# Design review: a minibinder against a bdelloid ENT domain-containing protein

The starting design is a 73-residue, three-helix minibinder that rests its second and third helices against a largely helical target. That target is an ENT domain-containing protein from bdelloid rotifers, possibly a single domain of it. All structures and outcomes here are computed, and none has been confirmed by experiment.

Target sequence: MSSRRRQKRAQLRAMESLAYSSTLSYLRAHNDYDQDAKQIIEHLRSLLHISSHRHLAELKRIINDEELERLVSLKHLGESHLKQKWIELEEKEGDEDNKINTSVNNSTTTRKKFKGT

Starting design: MSEAIKLLRKLREKLSDVTPSSPAAEEMERLLDKYEKFLSDDDVDEEDQERVEKVFPAILKLFKLMLRRNKNN

Predicted starting complex, target first:
């Protein structure tokens, strides 16, 4: 296989990976997790063959990304329900992965529910 | 190929209309720049071009959704 052909395929794979990551970051920054976001994510996962492991890792990334968190807070002024839908998705996907709990659960991250809906 | 370039131009127009000053929009602009450079290379074969072309409609859906959500004017 030619070195040049290998480089082009690697470049394409990197762009596809970036497309998925960038789309999730964009949705997290500007949208809650709703039906429209779900359709776009499922479409890309199918096209790009995104594994459940990769999908879960990206969900954890966009929830914990401090730059995205700052963006959401500035634009939505404390609308916690937008983040909550993404958290619920990540918890659901993590439960379906059936992963064993890690020792990372040593601190209680208790969030008070400020809104009932 | 020319369909891919036409769609890429449409994506740039939509992105420019939505959020030109957002860090997330800047990341999307850089992604489109990478795709444009990739498509400009003479070494792009038909299989690779087809893979690029499949991704653009999904990105267009994203930008259309953002236009609806960002514009209240």
């Amino acid at each position: 296989m030619s070195s040049r052909r290998r480089q082009k395929r690697a470049q394409l794979r990197a762009m596809e990976s970036l497309a998925y990551s960038s789309t999730l970051s964009y949705l997290r920054a500007h949208n809650d997790y709703d039906q429209d976001a779900k359709q776009i994510i499922e479409h890309l996962r199918s096209l790009l063959h995104i594994s459940s492991h990769r999908h879960l890792a990206e969900l954890k990334r966009i929830i914990n990304d401090e730059e995205l968190e700052r963006l959401v807070s500035l634009k939505h002024l404390g609308e916690s329900h937008l983040k909550q839908k993404w958290i619920e998705l990540e918890e659901k996907e993590g439960d379906e992965d059936n992963k064993i709990n890690t020792s990372v659960n040593n601190s209680t991250t208790t969030r008070k529910k400020f809104k009932g809906t | 190929m020319s369909e891919a370039i036409k769609l890429l131009r449409k994506l740039r127009e939509k992105l420019s209309d939505v959020t030109p000053s957002s860090p997330a929009a800047e990341e999307m602009e850089r992604l489109l720049d990478k795709y444009e450079k990739f498509l400009s290379d003479d070494d792009v074969d038909e299989e690779d071009q087809e893979r690029v072309e499949k991704v653009f409609p999904a990105i267009l859906k994203l930008f259309k959704l953002m236009l609806r959500r960002n514009k209240n004017n």

The binder's second helix follows the target from Lys8 to Tyr26, presenting Met28, Leu31, Tyr35 and Phe38. Its third helix brings Leu62 against target Thr23, Tyr26, Leu27 and Ile40. At one end of the interface, binder Asp41 and Asp43 pair with target Lys8 and Arg4. At the other, binder Arg69 pairs with target Asp34.

Every edit is to the binder. Each step is made on, and compared with, the parent sequence, meaning the best design up to that point.

## 1. Asn70Arg

Binder Asn70, in the third helix, has no lasting contact with the target. With Asn70Arg, predicted binding holds steady versus the parent sequence. The arginine finds no stable partner either, which probably explains why its extra length and charge matter so little. The edit is not kept.

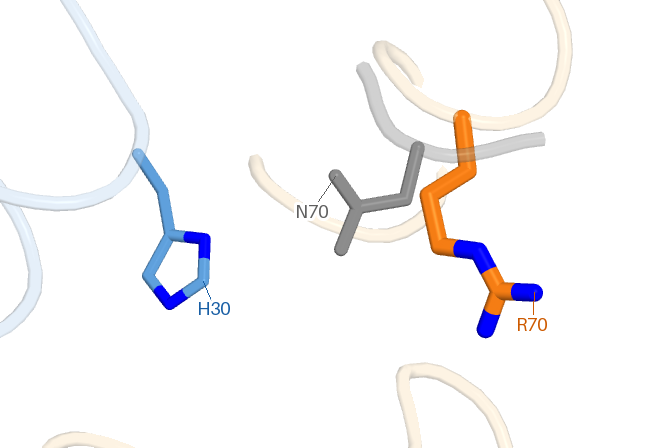
Asn70Arg near target His30, with the old side chain in gray, the new one in orange and the target in blue. Dashes in these pictures mark polar contacts in a single prediction; the discussion ignores those that don't recur across predictions.

## 2. Leu31Ser + Met66Ile + Arg69Lys

Binder Leu31 lies against target Leu18 and Ala19, and binder Met66 against target Tyr26, His30 and Asn31. Binder Arg69 hydrogen-bonds to target Asn31 and forms a salt bridge with Asp34. The combination is worth a look, because it is predicted to impair binding.

Lys69 preserves the arginine's interactions, and Ile66 still reaches target Tyr26 and His30. Ser31, however, only grazes target Ala19 and Ser22. Lost hydrophobic contact there is a plausible cause, though this step cannot separate the three edits. The set is dropped.

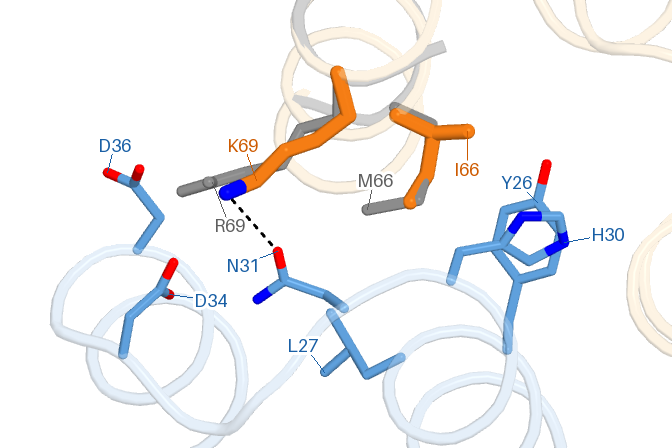
Arg69Lys and Met66Ile beside target Tyr26, His30, Asn31 and Asp34.

## 3. Glu27Lys

Binder Glu27, in the second helix, touches and hydrogen-bonds to target Ser22. As a result of Glu27Lys, predicted affinity is neither gained nor lost. The lysine gives up that bond and sits near the like charge of target Arg61. Tolerance of a full charge reversal suggests that the original bond contributes little. Glu27 stays.

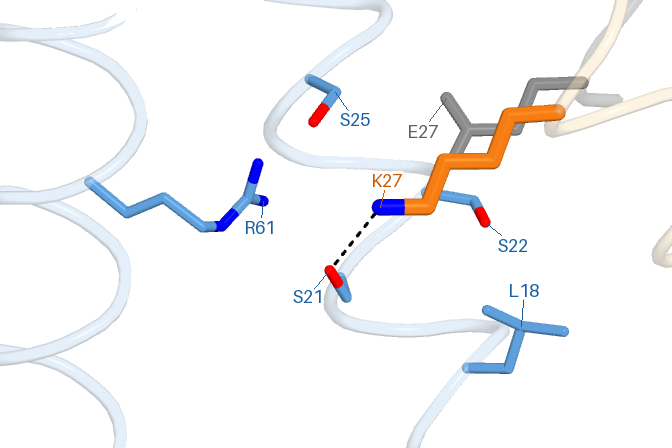
Glu27Lys with target Ser22, Ser25 and Arg61.

## 4. Ala24Asp + Lys54Tyr + Leu65Arg

Binder Ala24 touches target Tyr26, while binder Lys54 and Leu65 touch target Leu47 and Asp36, respectively. With these edits, predicted binding deteriorates sharply versus the parent sequence.

The complex cannot be modelled reliably, so there are no new contacts to interpret. Aspartate could be costly beside an aromatic ring, where it may lose access to water, but any of the edits could be responsible. None is carried forward.

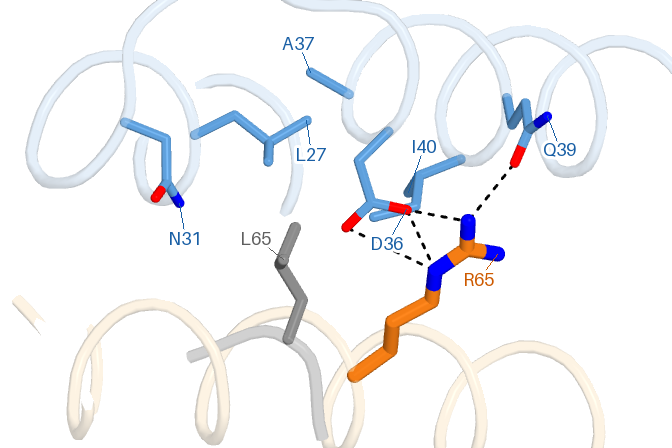
Leu65Arg with target Asp36, Ala37 and Ile40.

## 5. Asp41Glu + Asp45Glu + Met66Ile

In the loop between the binder's second and third helices, Asp41 forms a salt bridge with target Lys8, and Asp45 just brushes target Arg5. Binder Met66 meets target Tyr26, His30 and Asn31. This set merits attention, because it is predicted to improve binding.

Glu41 retains the bridge to target Lys8, and Glu45 now forms one with target Arg5. Ile66 stays against target Tyr26 and His30. Elsewhere, binder Asp43 pairs with target Lys8, and binder Phe63 meets target Tyr26. Longer acids may reach the basic patch more easily, or isoleucine may fit its site better, but no single edit can be credited. All three enter the parent sequence.

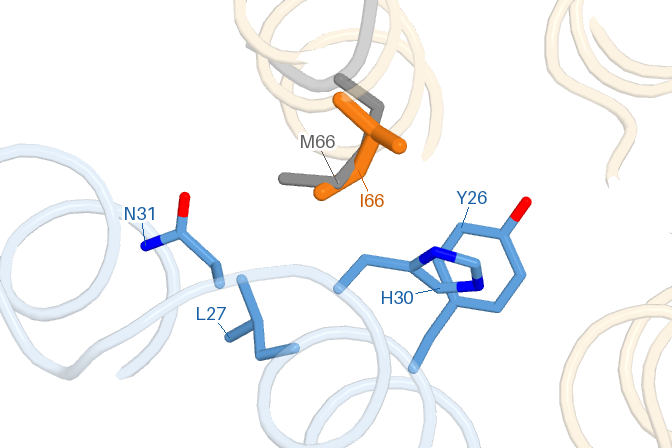
Met66Ile with target Tyr26, Leu27, His30 and Asn31.

## 6. Glu27Asp

Binder Glu27 rests against target Ser22 in the new parent sequence. After Glu27Asp, predicted affinity is essentially unchanged. The shorter acid makes only marginal contact with the serine. Together with the lysine result, this suggests that neither charge nor reach is critical here. The edit is not adopted.

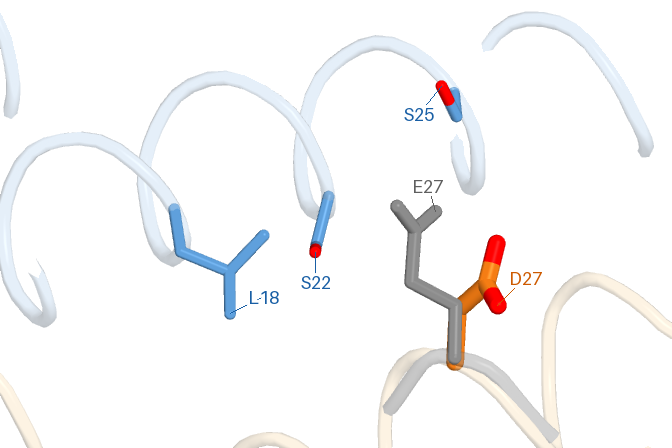
Glu27Asp with target Leu18, Ser22 and Ser25.

## 7. Leu62Phe

Binder Leu62, in the third helix, nestles against target Thr23, Tyr26 and Leu27. With Leu62Phe, predicted binding falls far below that of the parent sequence.

The ring touches the same residues and target Ile40 as well. However, binder Met28 loses target Tyr26, and binder Lys61 loses target Ile40. The likely explanation is a site that fits leucine closely, where a larger, rigid group displaces its neighbours. Leu62 is retained.

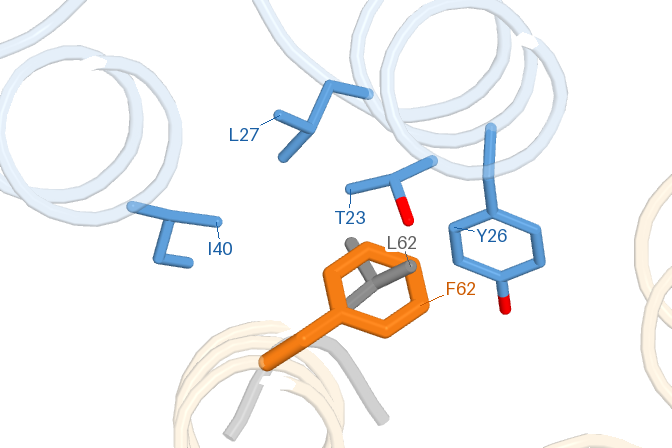
Leu62Phe among target Thr23, Tyr26, Leu27 and Ile40.

## 8. Leu15Val

Binder Leu15, in the first helix, only skims target Tyr26. Leu15Val is worth a look, because it doesn't move predicted binding. Valine skims the ring in the same way, so this peripheral contact seems to tolerate a smaller hydrophobic residue. The parent sequence keeps its leucine.

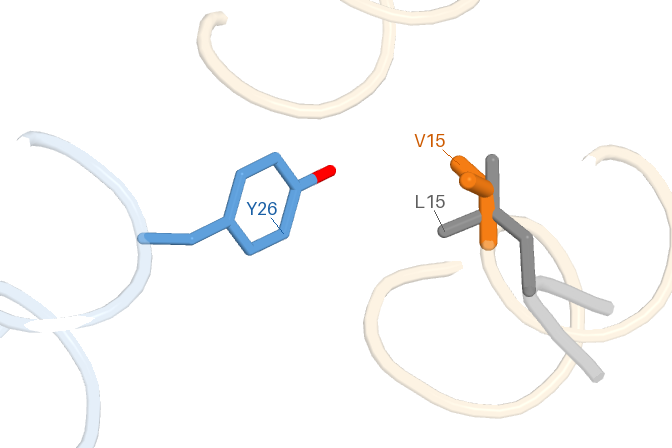
Leu15Val near target Tyr26.

## 9. Tyr35Gly

Binder Tyr35, in the second helix, leans on target Met15. As a result of Tyr35Gly, a great deal of predicted affinity is lost.

Glycine scarcely reaches the methionine, and the surrounding contacts rearrange. Binder Met28 leaves target Ser22 and Tyr26, and binder Phe38 leaves target Gln11, while new contacts elsewhere fail to compensate. Removing the ring probably leaves a gap, and glycine's flexibility may also weaken the helix. The edit is discarded.

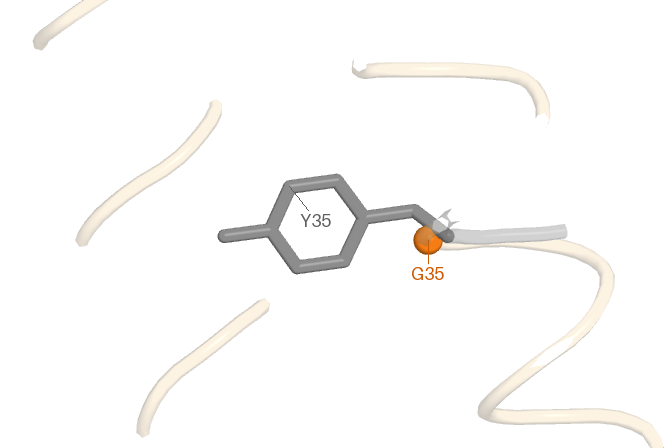
Tyr35Gly, with the old binder laid onto the new pose and no target residue close enough to be drawn.

## 10. Glu45Lys

Binder Glu45, introduced in step 5, lies along target Arg5 and forms a salt bridge with it. With Glu45Lys, predicted binding stays level with the parent sequence.

Lysine still touches the arginine but cannot pair with it, and binder Asp48 switches its salt bridge from target Arg9 to Arg5. The acidic cluster seems able to cover for one missing member, which cautions against crediting Glu45's bridge for the earlier gain. Glu45 remains.

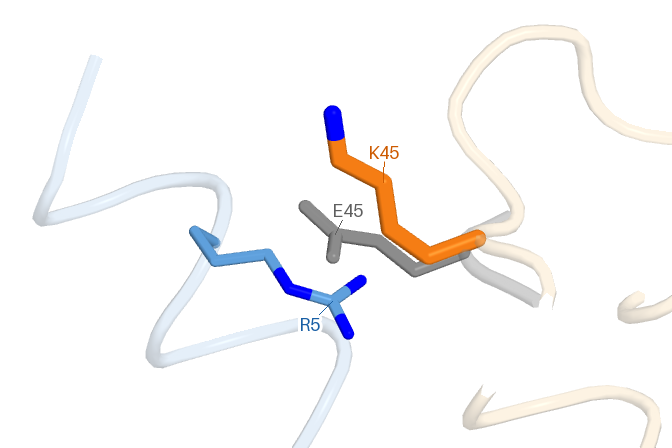
Glu45Lys beside target Arg5.

## 11. Val18Ile

Binder Val18, in the loop after the first helix, sits against target Tyr26. Val18Ile deserves a look, because it is expected to improve binding.

Isoleucine touches the same ring and picks up no new partner, so the pattern of contacts does not explain the gain. Its extra carbon may fill the space beside the tyrosine more snugly while preserving valine's branched shape. Ile18 joins the parent sequence.

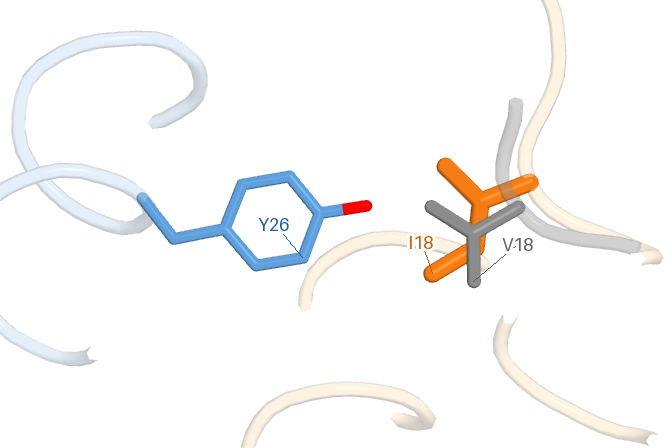
Val18Ile against target Tyr26.

## 12. Ala24Pro

Binder Ala24, near the start of the second helix, touches target Tyr26. Following Ala24Pro, predicted affinity is neither gained nor lost. Proline keeps that contact and also reaches target Leu71. A helix's first turn often accommodates proline, which may explain the tolerance, but the added contact brings no clear benefit. Ala24 stays.

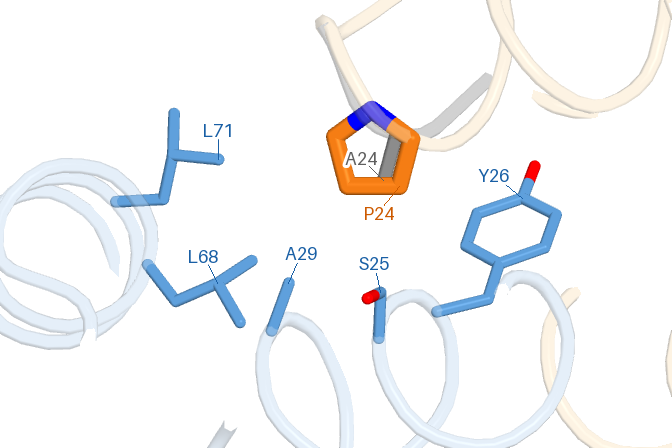
Ala24Pro with target Ser25, Tyr26 and Leu71.

## 13. Ile18Trp + Pro23Val + Ile59Ala

Binder Ile18 contacts target Tyr26, binder Pro23 contacts target Leu71, and binder Ile59 lightly touches target Ala19. With this combination, predicted binding deteriorates severely versus the parent sequence.

No dependable binding arrangement emerges. Tryptophan may be too large for the space beside the tyrosine, while the other edits could disturb the binder's own fold. These possibilities cannot be told apart, and the set is dropped.

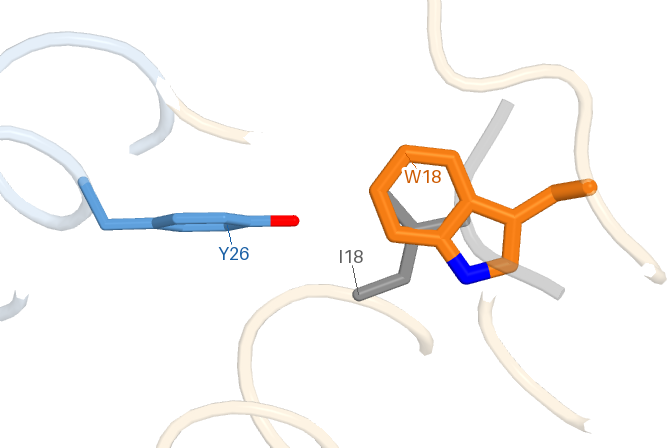
Ile18Trp near target Tyr26.

## 14. Leu31Ser

Binder Leu31 still covers target Leu18 and Ala19, and this time it is edited alone. Leu31Ser is instructive, because it is predicted to impair binding.

Serine again only grazes target Ala19 and Ser22, and binder Ala25, Met28 and Leu62 all lose contact with target Tyr26. A small polar residue apparently cannot cover this hydrophobic patch, and the disturbance spreads along the interface. This supports the idea that Ser31 contributed to the loss in step 2. Leu31 is kept.

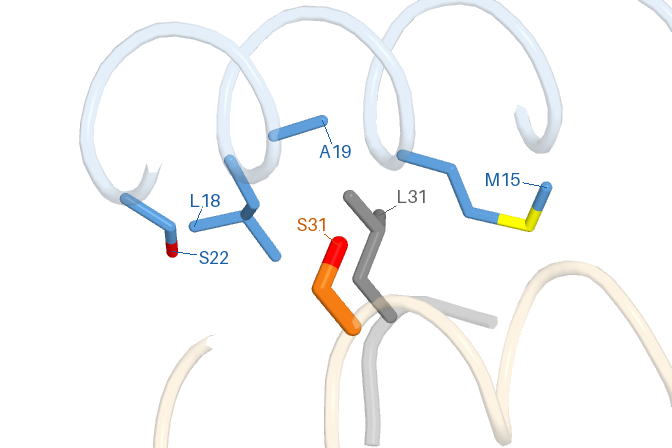
Leu31Ser with target Met15, Leu18, Ala19 and Ser22.

## 15. Met28Leu + Arg51Gly + Lys54Ile

Binder Met28 spans target Ser22, Thr23 and Tyr26. Binder Arg51 lies against target Leu12 and pairs with Glu16, close to the like charge of target Arg13. Binder Lys54 touches target Leu47. As a result of these edits, predicted affinity is lost.

Leu28 no longer reaches target Thr23, and Ile54 keeps the contact with target Leu47. Gly51 gives up the salt bridge and nearly all its contact. Losing the arginine while making the helix more flexible is a reasonable explanation, but it is not tested separately. The parent sequence is unchanged.

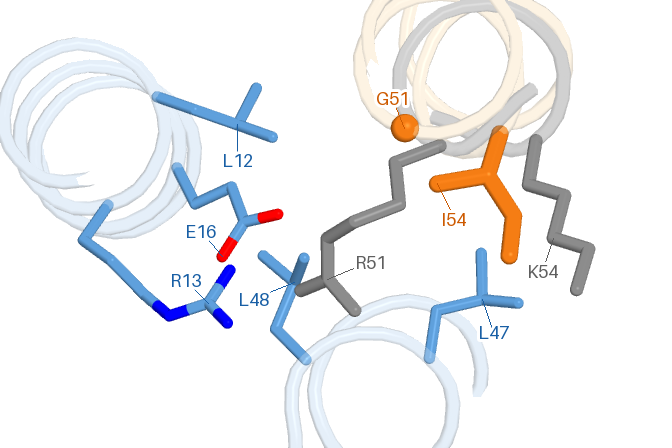
Arg51Gly and Lys54Ile with target Leu12, Arg13, Glu16 and Leu47.

## 16. Asp48Lys + Leu65Phe + Asn70Phe

Binder Asp48 touches target Leu12 and forms a salt bridge with Arg9. Binder Leu65 meets target Asp36 and Ile40, and binder Asn70 brushes target His30. With these edits, predicted binding drops steeply from that of the parent sequence.

The modelled placement is too uncertain to read. Lysine could be repelled by target Arg9, and phenylalanine could crowd position 65. Leu65 is also replaced in step 4, which fares similarly, but neither step isolates it. None of these edits is kept.

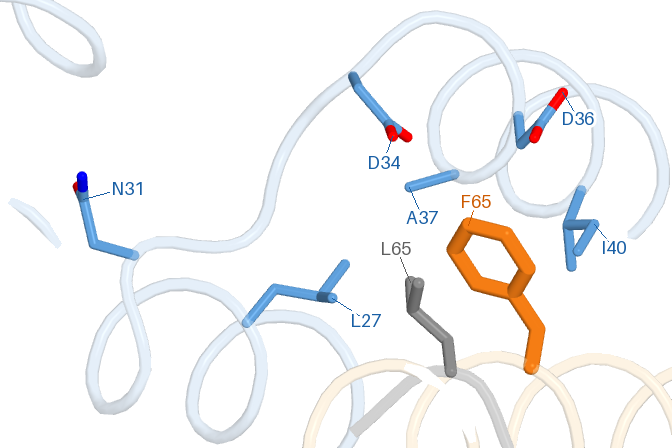
Leu65Phe with target Leu27, Asp36, Ala37 and Ile40.

## 17. Phe63Val

Binder Phe63, in the third helix, rests against target Tyr26. Phe63Val is worth a look, because it weakens predicted binding. Valine makes no sustained contact with the target, and binder Met28 loses target Thr23. The aromatic side chain probably supplies both the reach to the tyrosine and support for neighbouring binder residues. Phe63 stays.

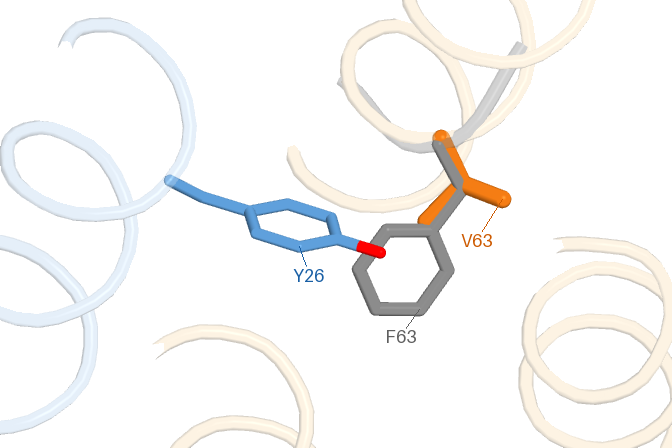
Phe63Val near target Tyr26.

## 18. Phe38Val

Binder Phe38, late in the second helix, sits among target Lys8, Gln11, Leu12 and Met15. As a result of Phe38Val, predicted affinity falls sharply.

Valine loses target Gln11 but still touches the others. Further along the helix, binder Glu27, Met28 and Lys34 lose target Ser22, Tyr26 and Leu18, respectively, although some new contacts form. The broad ring likely fills this site and sets how the whole helix lies. The edit is not adopted.

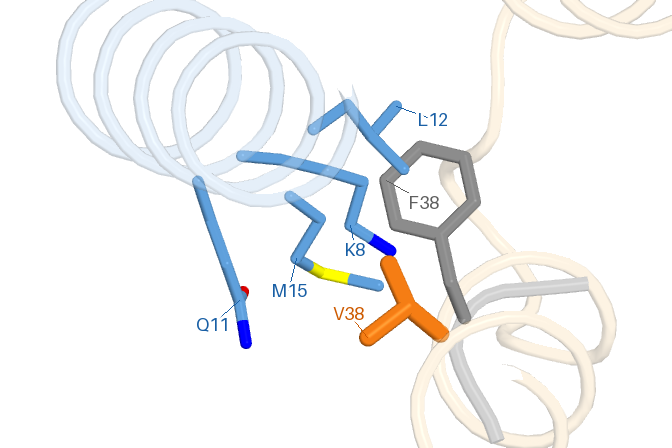
Phe38Val among target Lys8, Gln11, Leu12 and Met15.

## The resulting design

The best design is the one from step 11, carrying Val18Ile + Asp41Glu + Asp45Glu + Met66Ile. It is predicted to bind better than the starting design, and its interface is modelled with confidence.

Final sequence: MSEAIKLLRKLREKLSDITPSSPAAEEMERLLDKYEKFLSEDDVEEEDQERVEKVFPAILKLFKLILRRNKNN

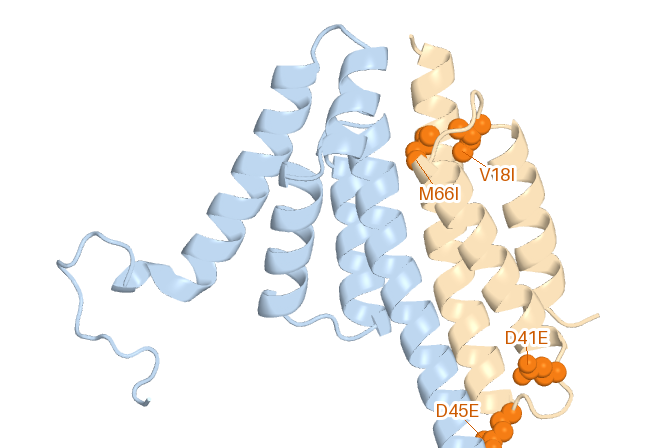
The whole final complex, with the target in pale blue, the binder in pale orange and the side chains that differ from the start as orange spheres.

## What this target wants from a binder

The predictions favor substantial hydrophobic side chains along the target surface from Lys8 to Ala19. Binder Phe38 and Tyr35 supply aromatic bulk around target Met15, and binder Leu31 covers target Leu18 and Ala19. Shrinking any of them lowers predicted binding, most severely at positions 35 and 38.

Around target Tyr26, the predictions favor a close hydrophobic fit. On the binder, that means isoleucine over valine at 18, phenylalanine over valine at 63 and leucine over phenylalanine at 62. Binder Met28 loses this ring in several variants with weaker predicted binding, so that contact is worth watching. Ile66 also sits here, though its own benefit is unresolved.

The best model sets the binder's acidic stretch, from Glu41 to Asp48, against target Arg4, Arg5, Lys8 and Arg9. It also pairs binder Arg51 with target Glu16, and binder Arg69 with target Asp34 and Asp36. These pairings are sensible to preserve, but none is shown to be essential, and position 45 tolerates charge reversal.

Binder positions 15, 27 and 70 accept the single edits tried with little predicted effect, as does position 24 with proline. The predictions argue against stripping bulk from the second helix's contact face, overfilling position 62, or assuming that an added contact means a better fit.